The starting design was a 120-residue nanobody set against a CDI immunity protein domain-containing protein from Bacillales.

Target sequence: MEDKNKKLVNYYFQVLGDDRFLKVLEKLAGGEGYGIEHVWCVFAEDYEEWEEDYFGDEGIAFYFDYPAVEEDEEVIIDYETLFIYLKEITGDYIARHPENESEIEKYMNKIKERYQIKKSWKVNHLGGNQ

Starting nanobody: QVQLQESGGGLVQAGGSLRLSCAASGSISSRNGWGWYRQAPGKQRELVAAINRLGITKYANSVKGRFTISRDNAANTVYLQMNSLKPEDTAVYYCNVSKRTGPDSKEEYWGQGTQVTVSS

Here is the predicted structure of the unmutated complex.
Amino acid sequence: MEDKNKKLVNYYFQVLGDDRFLKVLEKLAGGEGYGIEHVWCVFAEDYEEWEEDYFGDEGIAFYFDYPAVEEDEEVIIDYETLFIYLKEITGDYIARHPENESEIEKYMNKIKERYQIKKSWKVNHLGGNQ
Amino acid sequence: QVQLQESGGGLVQAGGSLRLSCAASGSISSRNGWGWYRQAPGKQRELVAAINRLGITKYANSVKGRFTISRDNAANTVYLQMNSLKPEDTAVYYCNVSKRTGPDSKEEYWGQGTQVTVSS
């Protein structure tokens, strides 16, 4: 399961390509989904609970539809898991494009900061440390 | 390709009940949402009820408390139980299945519609 989810998230970046890589990270850092038809991602907070694609109140979904894949696939993961995957994916990108390392670090720091805000809200809202 | 088959429409007296059904043939994604829409003569098509993949529902204000949407995932079928029908509910009712396929794109399928007529 974890290996499949990681492979699919890697595939998302492969399909969008390196020329879109910085744009994807910028969008994720702003809490926005991004993609093309049949290969795209979306944050839980972008949905009202009644909407067709709603998957819960936390996390990010990556969607892969035919013909990008043989059968529709989805990955729904929490923000910590997303960050772990992005650390490896950005490491691979920086190996190919070392000139972009400082910009990648900026976006990764914004993503990390954003998850702390959402995680704290989630814990306080649910009363999880009580 | 998805095809939708509606049934259960007809003529009913005010205060009566009808149950609409819509069965899908073909492959339905777990991400699909289902909806019932209606269109009265001279009016625009409007949402009546919707149900998403988690079973969360939405209703038009005019039908809340009277209509209930439900679905059977194993049968690829959605239902609309219509109680306490009023003449203003008279319309062609359409089944809809939809799924987002990108940030600004959606794949939708519509049935041919079934007439509901509520006499006073």
């Amino acid at each position: 399961m974890e290996d499949k989810n990681k492979k699919l998230v890697n595939y998302y970046f492969q399909v969008l390509g390196d020329d879109r890589f910085l744009k994807v990270l910028e969008k994720l850092a702003g809490g926005e989904g991004y993609g093309i038809e049949h290969v795209w991602c979306v944050f839980a907070e972008d949905y009202e609970e009644w909407e067709e694609d709603y998957f819960g109140d936390e996390g990010i979904a990556f969607y892969f539809d035919y013909p990008a894949v043989e059968e529709d696939e989805e990955v729904i993961i929490d923000y910590e898991t997303l960050f772990i995957y992005l650390k490896e994916i950005t490491g691979d990108y920086i190996a190919r494009h070392p000139e972009n390392e400082s910009e990648i670090e900026k976006y990764m720091n914004k993503i990390k900061e954003r998850y702390q805000i959402k995680k704290s809200w989630k814990v306080n809202h649910l009363g999880g440390n009580q | 390709q998805v095809q939708l088959q509606e049934s259960g429409g007809g003529l009913v007296q005010a205060g009566g009940s009808l149950r609409l059904s819509c069965a899908a043939s073909g492959s339905i994604s777990s991400r699909n949402g289902w909806g019932w829409y209606r269109q009265a003569p001279g009016k625009q098509r409007e949402l009546v009820a919707a149900i998403n993949r988690l079973g969360i529902t939405k209703y038009a204000n005019s039908v809340k408390g009277r209509f209930t949407i439900s679905r059977d995932n194993a049968a690829n079928t959605v239902y609309l139980q219509m109680n306490s029908l009023k003449p203003e509910d008279t319309a062609v009712y359409y089944c809809n299945v939809s799924k987002r396929t990108g940030p600004d794109s959606k794949e939708e399928y519509w049935g041919q519609g079934t007439q509901v007529t509520v006499s006073s």

Residues are numbered sequentially along each chain, not by an antibody scheme. All structures and binding outcomes here were computed, and none was measured.

The nanobody sat on an acidic, aromatic surface. Its CDR1 reached the target's Tyr63 and Asp65, CDR2 lay along the target loop from Glu49 to Phe55, and CDR3 covered the target's His38 and Trp40 while pairing with nearby carboxylates. Each variant was compared with the parent, the best design up to that point.

## Variant 1: Lys58→Leu

Lys58→Leu in CDR2 left the ranking about where it was. Both side chains rested against the target's Trp50, suggesting that this contact needed hydrocarbon more than charge. The parent kept Lys58.

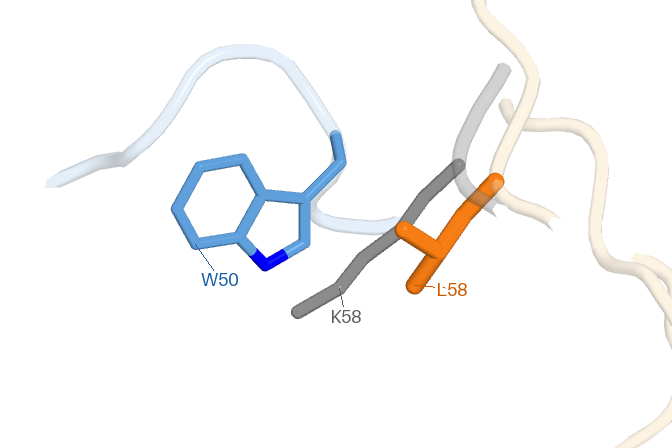
Lys58→Leu beside the target's Trp50, with the old side chain gray, the new one orange and target residues blue. Each close-up shows one of several predicted models, with close polar atoms joined by dashes; the description keeps to bonds found in a majority of the models.

## Variant 2: Pro103→Leu and Lys106→Arg

Pro103→Leu with Lys106→Arg, both in CDR3, gave a better predicted binder. Proline had touched the target's Gly35 and Trp40, whereas leucine lay between the aromatic Tyr34 and Trp40. Arg106 preserved the salt bridge to the target's Glu52, and the binder's Arg31 gained one to Asp72. Either edit could have been responsible, and both were carried forward.

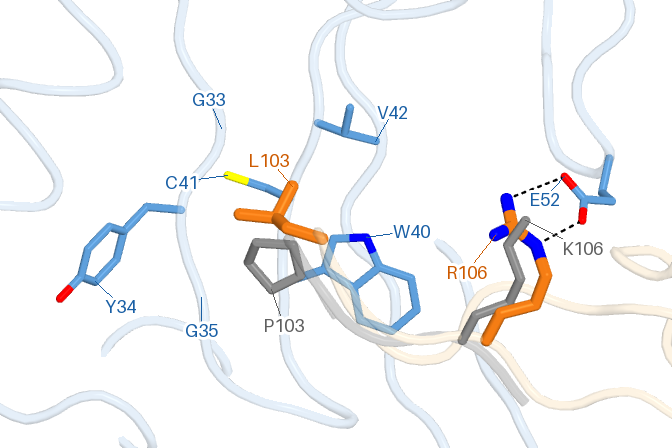
Pro103→Leu and Lys106→Arg with the target's Tyr34, Gly35, Trp40 and Glu52.

## Variant 3: Arg31→Gln and Gly102→Lys

Combining Arg31→Gln in CDR1 with Gly102→Lys in CDR3 put the design far behind in the prediction. Arg31 had bridged the target's Asp65 and Asp72 and leaned on Tyr63, while Gly102 only grazed Trp40. The variant could not be placed reliably, so its contacts were unknown. Losing a positive charge between carboxylates was a plausible cause, though the lysine may have contributed. Neither edit was kept.

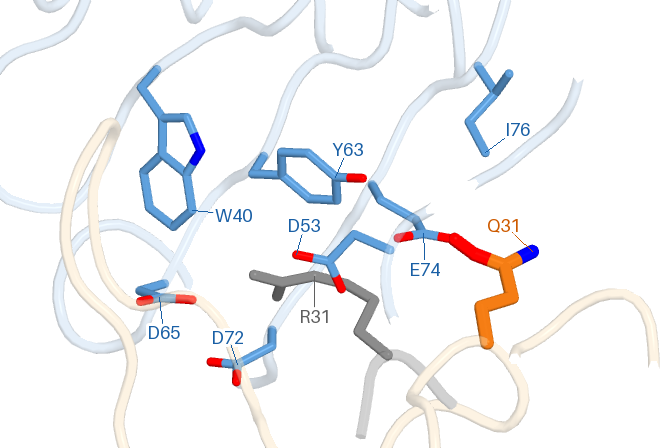
Arg31→Gln near the target's Tyr63, Asp65 and Asp72.

## Variant 4: Arg53→Ile

With Arg53→Ile in CDR2, the design ranked lower. Arginine had formed a salt bridge with the target's Glu74 and hydrogen bonds to Tyr63 and the backbone of Asp53 and Tyr54. Isoleucine still touched Asp53 and made a backbone hydrogen bond with Glu52, but its nonpolar side chain apparently could not replace that network. Arg53 stayed.

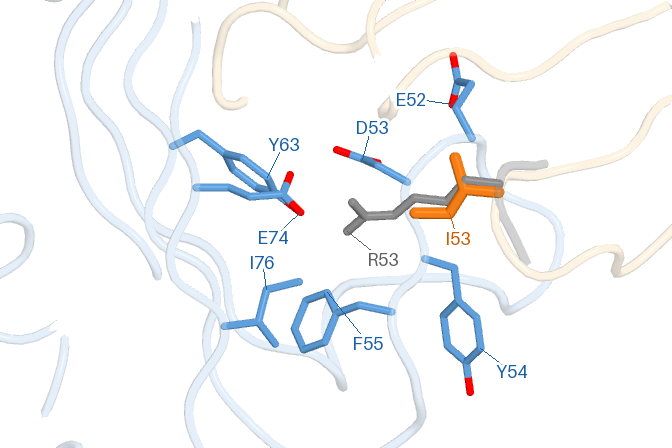
Arg53→Ile among the target's Asp53, Tyr54, Tyr63 and Glu74.

## Variant 5: Arg106→Tyr

Arg106→Tyr in CDR3 made a poorer predicted binder. Tyrosine lay against the target's Glu52 where arginine had formed a salt bridge, so charge probably mattered more here than bulk. The edit was dropped.

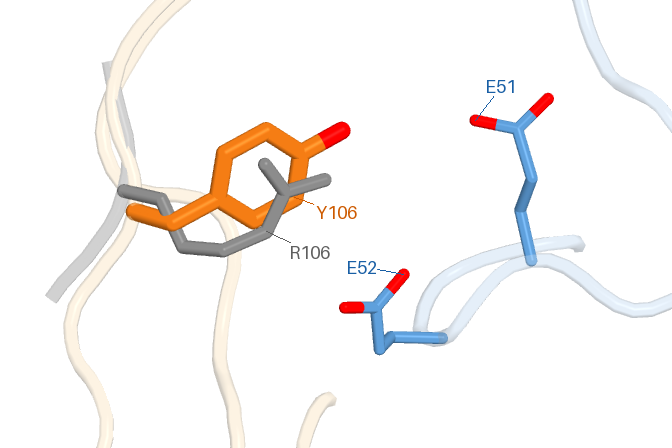
Arg106→Tyr beside the target's Glu51 and Glu52.

## Variant 6: Gly102→Ser

The CDR3 edit Gly102→Ser came out ahead in the prediction. Glycine had scarcely reached the target's Trp40, but serine settled against Glu37. The binder's Ser105 also gained a hydrogen bond to that glutamate, and Leu103 reached the target's Gly33. Serine, being less flexible than glycine, may have steadied the loop. This became the parent.

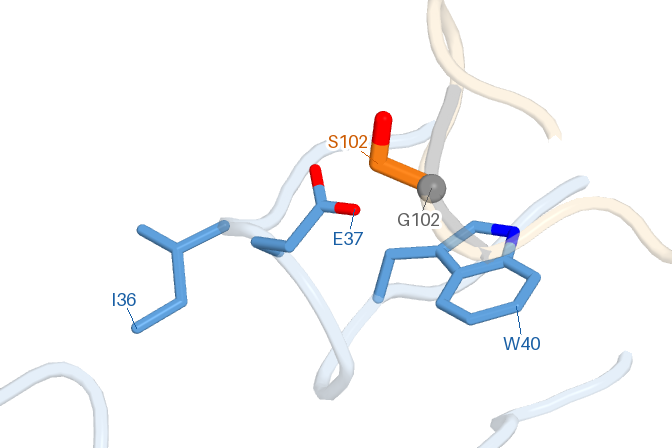
Gly102→Ser with the target's Ile36, Glu37 and Trp40.

## Variant 7: Ile56→Phe and Thr101→Asn

Ile56→Phe in CDR2, together with Thr101→Asn in CDR3, ranked worse. Phenylalanine touched the target's Glu49 and Tyr54, as isoleucine had. Asparagine held on to the target's His38 and gained a backbone hydrogen bond to Trp40, but lost threonine's bond to Glu37. The binder's Arg31 also let go of Asp72. The cost could not be assigned to either edit, and both were discarded.

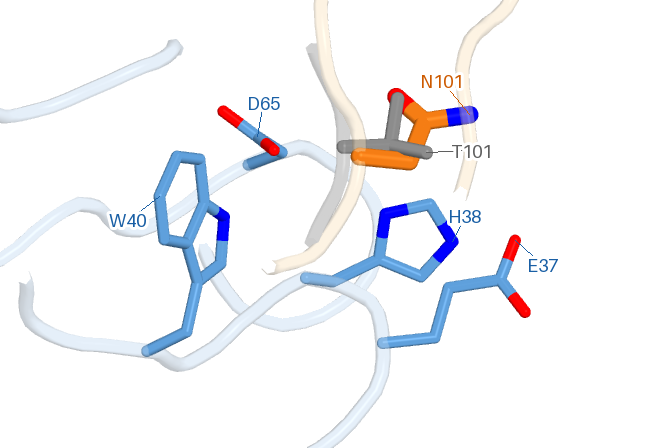
Thr101→Asn near the target's Glu37, His38 and Trp40.

## Variant 8: Leu103→Phe

Leu103→Phe in CDR3 came out level in the prediction. The ring covered the same target residues as leucine: Gly33, Tyr34, Trp40 and Val42. This largely hydrophobic patch seemed to accept either side chain, although some polar contacts elsewhere in CDR3 lapsed. Leu103 remained.

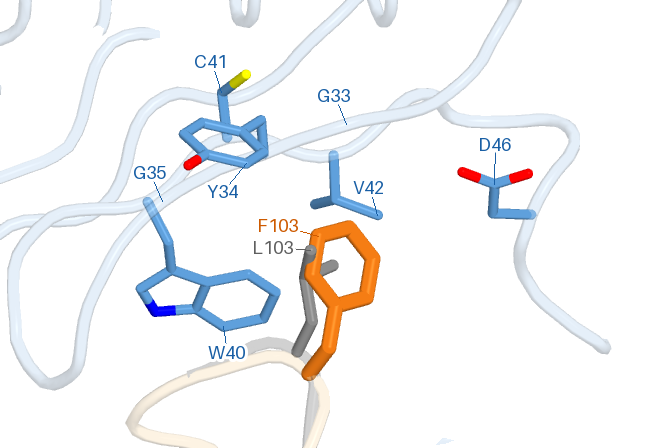
Leu103→Phe against the target's Gly33, Tyr34, Trp40 and Val42.

## Variant 9: Ser29→Asn and Leu54→Tyr

The variant with Ser29→Asn in CDR1 and Leu54→Tyr in CDR2 was a much poorer predicted binder. Each new residue kept its predecessor's partners on the target, asparagine hydrogen-bonding to Asp72 and tyrosine lying on Tyr54 and Phe55. However, the binder's Asn52 lost touch with Trp50, and its Arg53 with Asp53. CDR2 may have been displaced, but which edit was responsible remained unclear. The parent stood.

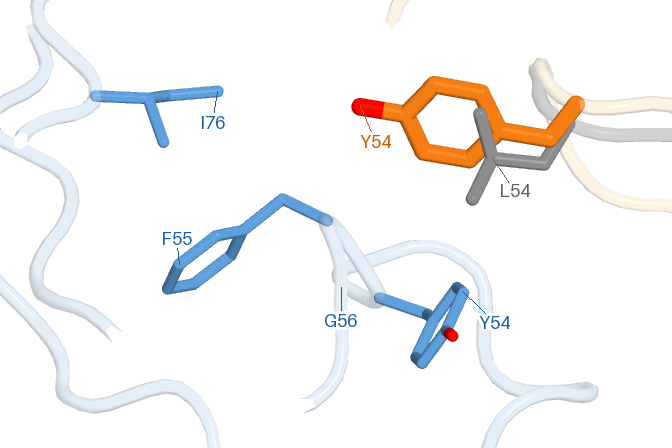
Leu54→Tyr beside the target's Tyr54 and Phe55.

## Variant 10: Asn52→Leu and Arg100→Asn

Asn52→Leu in CDR2 plus Arg100→Asn in CDR3 ranked far lower. Leucine still touched the target's Glu52 but could not reproduce asparagine's hydrogen bonds to the backbone of Glu49 and Glu51. Asn100 stayed on the target's Trp40 and hydrogen-bonded to Asp53, yet lacked arginine's salt bridge to Glu51 and its reach to Tyr47. Both edits loosened the hold on one target loop, so either could have been costly. Neither was retained.

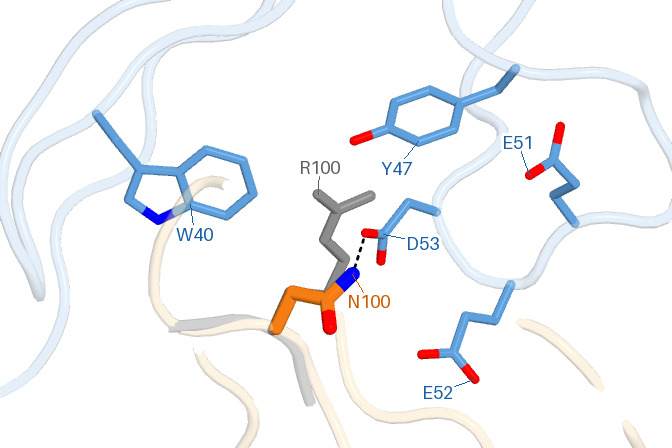
Arg100→Asn with the target's Trp40, Tyr47, Glu51 and Asp53.

## Variant 11: Ser102→Gly and Leu103→Phe

Together, the CDR3 edits Ser102→Gly and Leu103→Phe fell far behind in the prediction. Glycine gave up the target's Glu37, phenylalanine kept Gly33 and Trp40 but missed Tyr34 and Val42, and the binder's Thr101 lost its hydrogen bonds to Glu37 and His38. Since phenylalanine alone had been neutral, the likely cause was glycine or the pairing. The parent was unchanged.

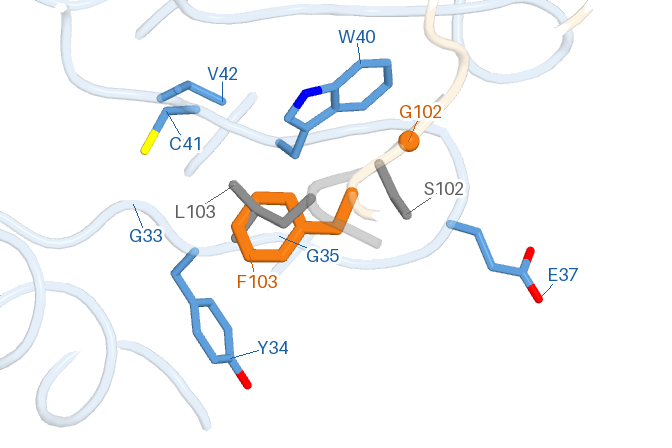
Ser102→Gly and Leu103→Phe with the target's Tyr34, Glu37, Trp40 and Val42.

## Variant 12: Arg31→Lys

Arg31→Lys in CDR1 ranked much worse. Lysine retained the target's Tyr63 and Asp65 but lost Asp53 and the salt bridge to Asp72, and the binder's Lys99 parted from Asp65. Charge alone was apparently insufficient: arginine's broad guanidinium group can span carboxylates more readily than lysine's amine. Arg31 was kept.

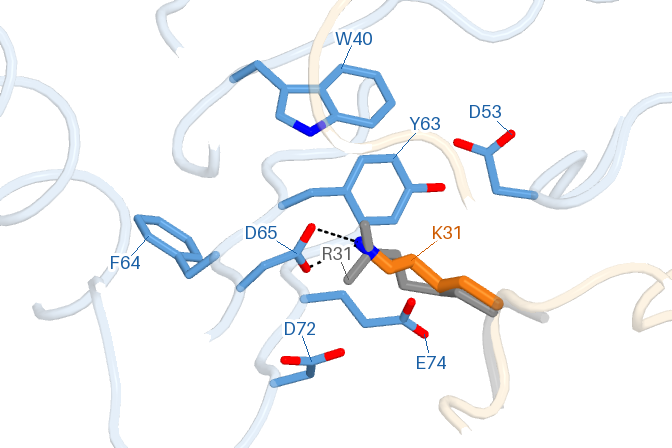
Arg31→Lys among the target's Asp53, Tyr63, Asp65 and Asp72.

## Variant 13: Thr101→Ile

Thr101→Ile in CDR3 produced a better predicted binder. Isoleucine kept the packing and backbone pairing with the target's His38, trading the hydrogen bond to Glu37 for a backbone one to Trp40. Asparagine had made the same trade in variant 7, so the contacts alone did not explain the gain. A branched, nonpolar side chain may have fitted better against His38. The edit joined the parent.

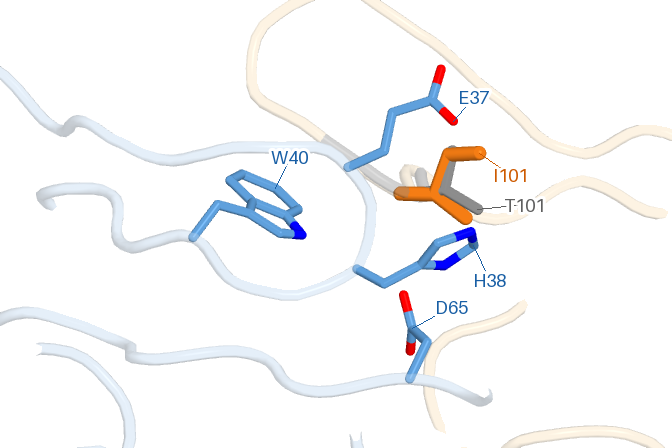
Thr101→Ile near the target's Glu37, His38 and Trp40.

## Variant 14: Leu103→Tyr

After Leu103→Tyr in CDR3, the design ranked far lower. Tyrosine kept the target's Gly33, Trp40 and Val42 and hydrogen-bonded to Asp46, but left Tyr34. The binder's Ser102 lost Glu37, and its Arg31 lost Asp72. Because phenylalanine had been tolerated in an earlier parent, the hydroxyl was the likelier problem, perhaps by pulling the loop out of position. Leucine stayed.

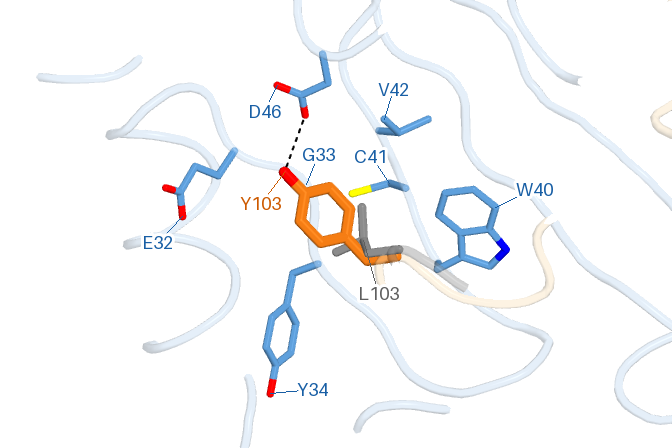
Leu103→Tyr with the target's Tyr34, Trp40, Val42 and Asp46.

## Variant 15: Leu54→Arg

Leu54→Arg in CDR2 ranked neither higher nor lower to any real degree. Arginine lay on the target's Tyr54 and Phe55 as leucine had, probably using its hydrocarbon stem, and its charge found no salt bridge. The edit was not adopted.

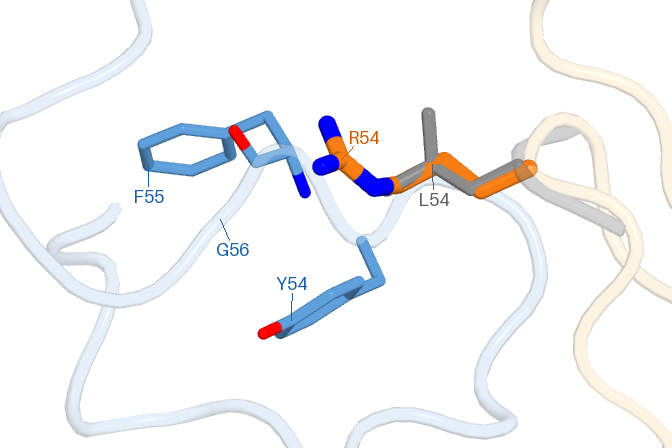
Leu54→Arg beside the target's Tyr54 and Phe55.

## Variant 16: Ser102→Gly

On its own, Ser102→Gly in CDR3 came out behind in the prediction. The contact with the target's Glu37 vanished, leaving only a glancing touch on Trp40, and contacts shifted elsewhere in CDR2 and CDR3. This agreed with variant 6 in suggesting that serine helped seat the loop. Ser102 was retained.

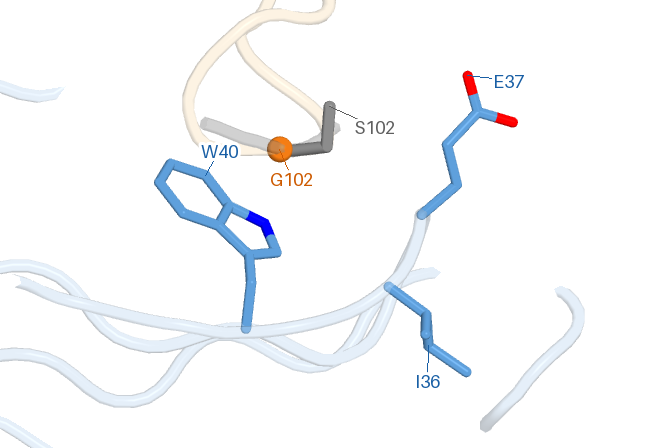
Ser102→Gly with the target's Ile36, Glu37 and Trp40.

## The resulting design

The best design was variant 13, which carried Thr101→Ile, Gly102→Ser, Pro103→Leu and Lys106→Arg, all in CDR3. It was a far better predicted binder than the start, with a confidently modelled interface.

Final nanobody: QVQLQESGGGLVQAGGSLRLSCAASGSISSRNGWGWYRQAPGKQRELVAAINRLGITKYANSVKGRFTISRDNAANTVYLQMNSLKPEDTAVYYCNVSKRISLDSREEYWGQGTQVTVSS

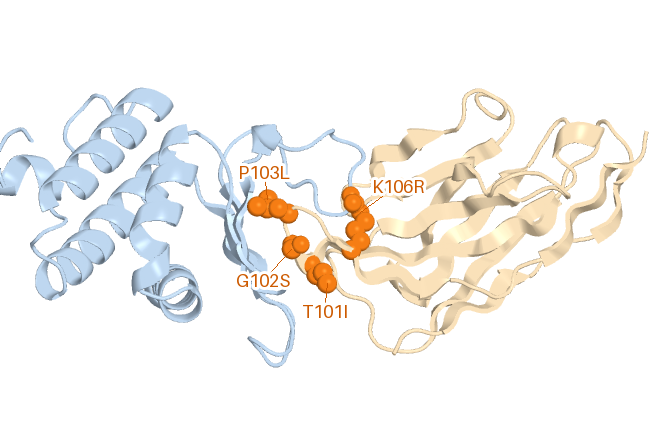
The whole final complex, with the target pale blue, the binder pale orange and side chains that differ from the start as orange spheres.

## What the target wants

The predictions favored positive charge where it met a carboxylate. That meant binder Arg31 at the target's Asp65 and Asp72, Arg53 at Glu74, and Arg106 at Glu51 and Glu52. Binder Asn52 and Arg100 also gripped the target's acidic loop, though they were only changed together, and Lys99 formed salt bridges but was never edited.

In CDR3, the predictions preferred nonpolar isoleucine at 101 against the target's His38, serine at 102 beside Glu37, and leucine at 103 on the patch around Tyr34, Trp40 and Val42, where phenylalanine did about as well. Binder positions 54 and 58, resting on target aromatics, accepted either leucine or a long basic side chain.

The predictions argued against replacing Arg31 even with lysine, swapping Arg53 or Arg106 for the uncharged residues tried, leaving glycine at 102, and placing tyrosine at 103.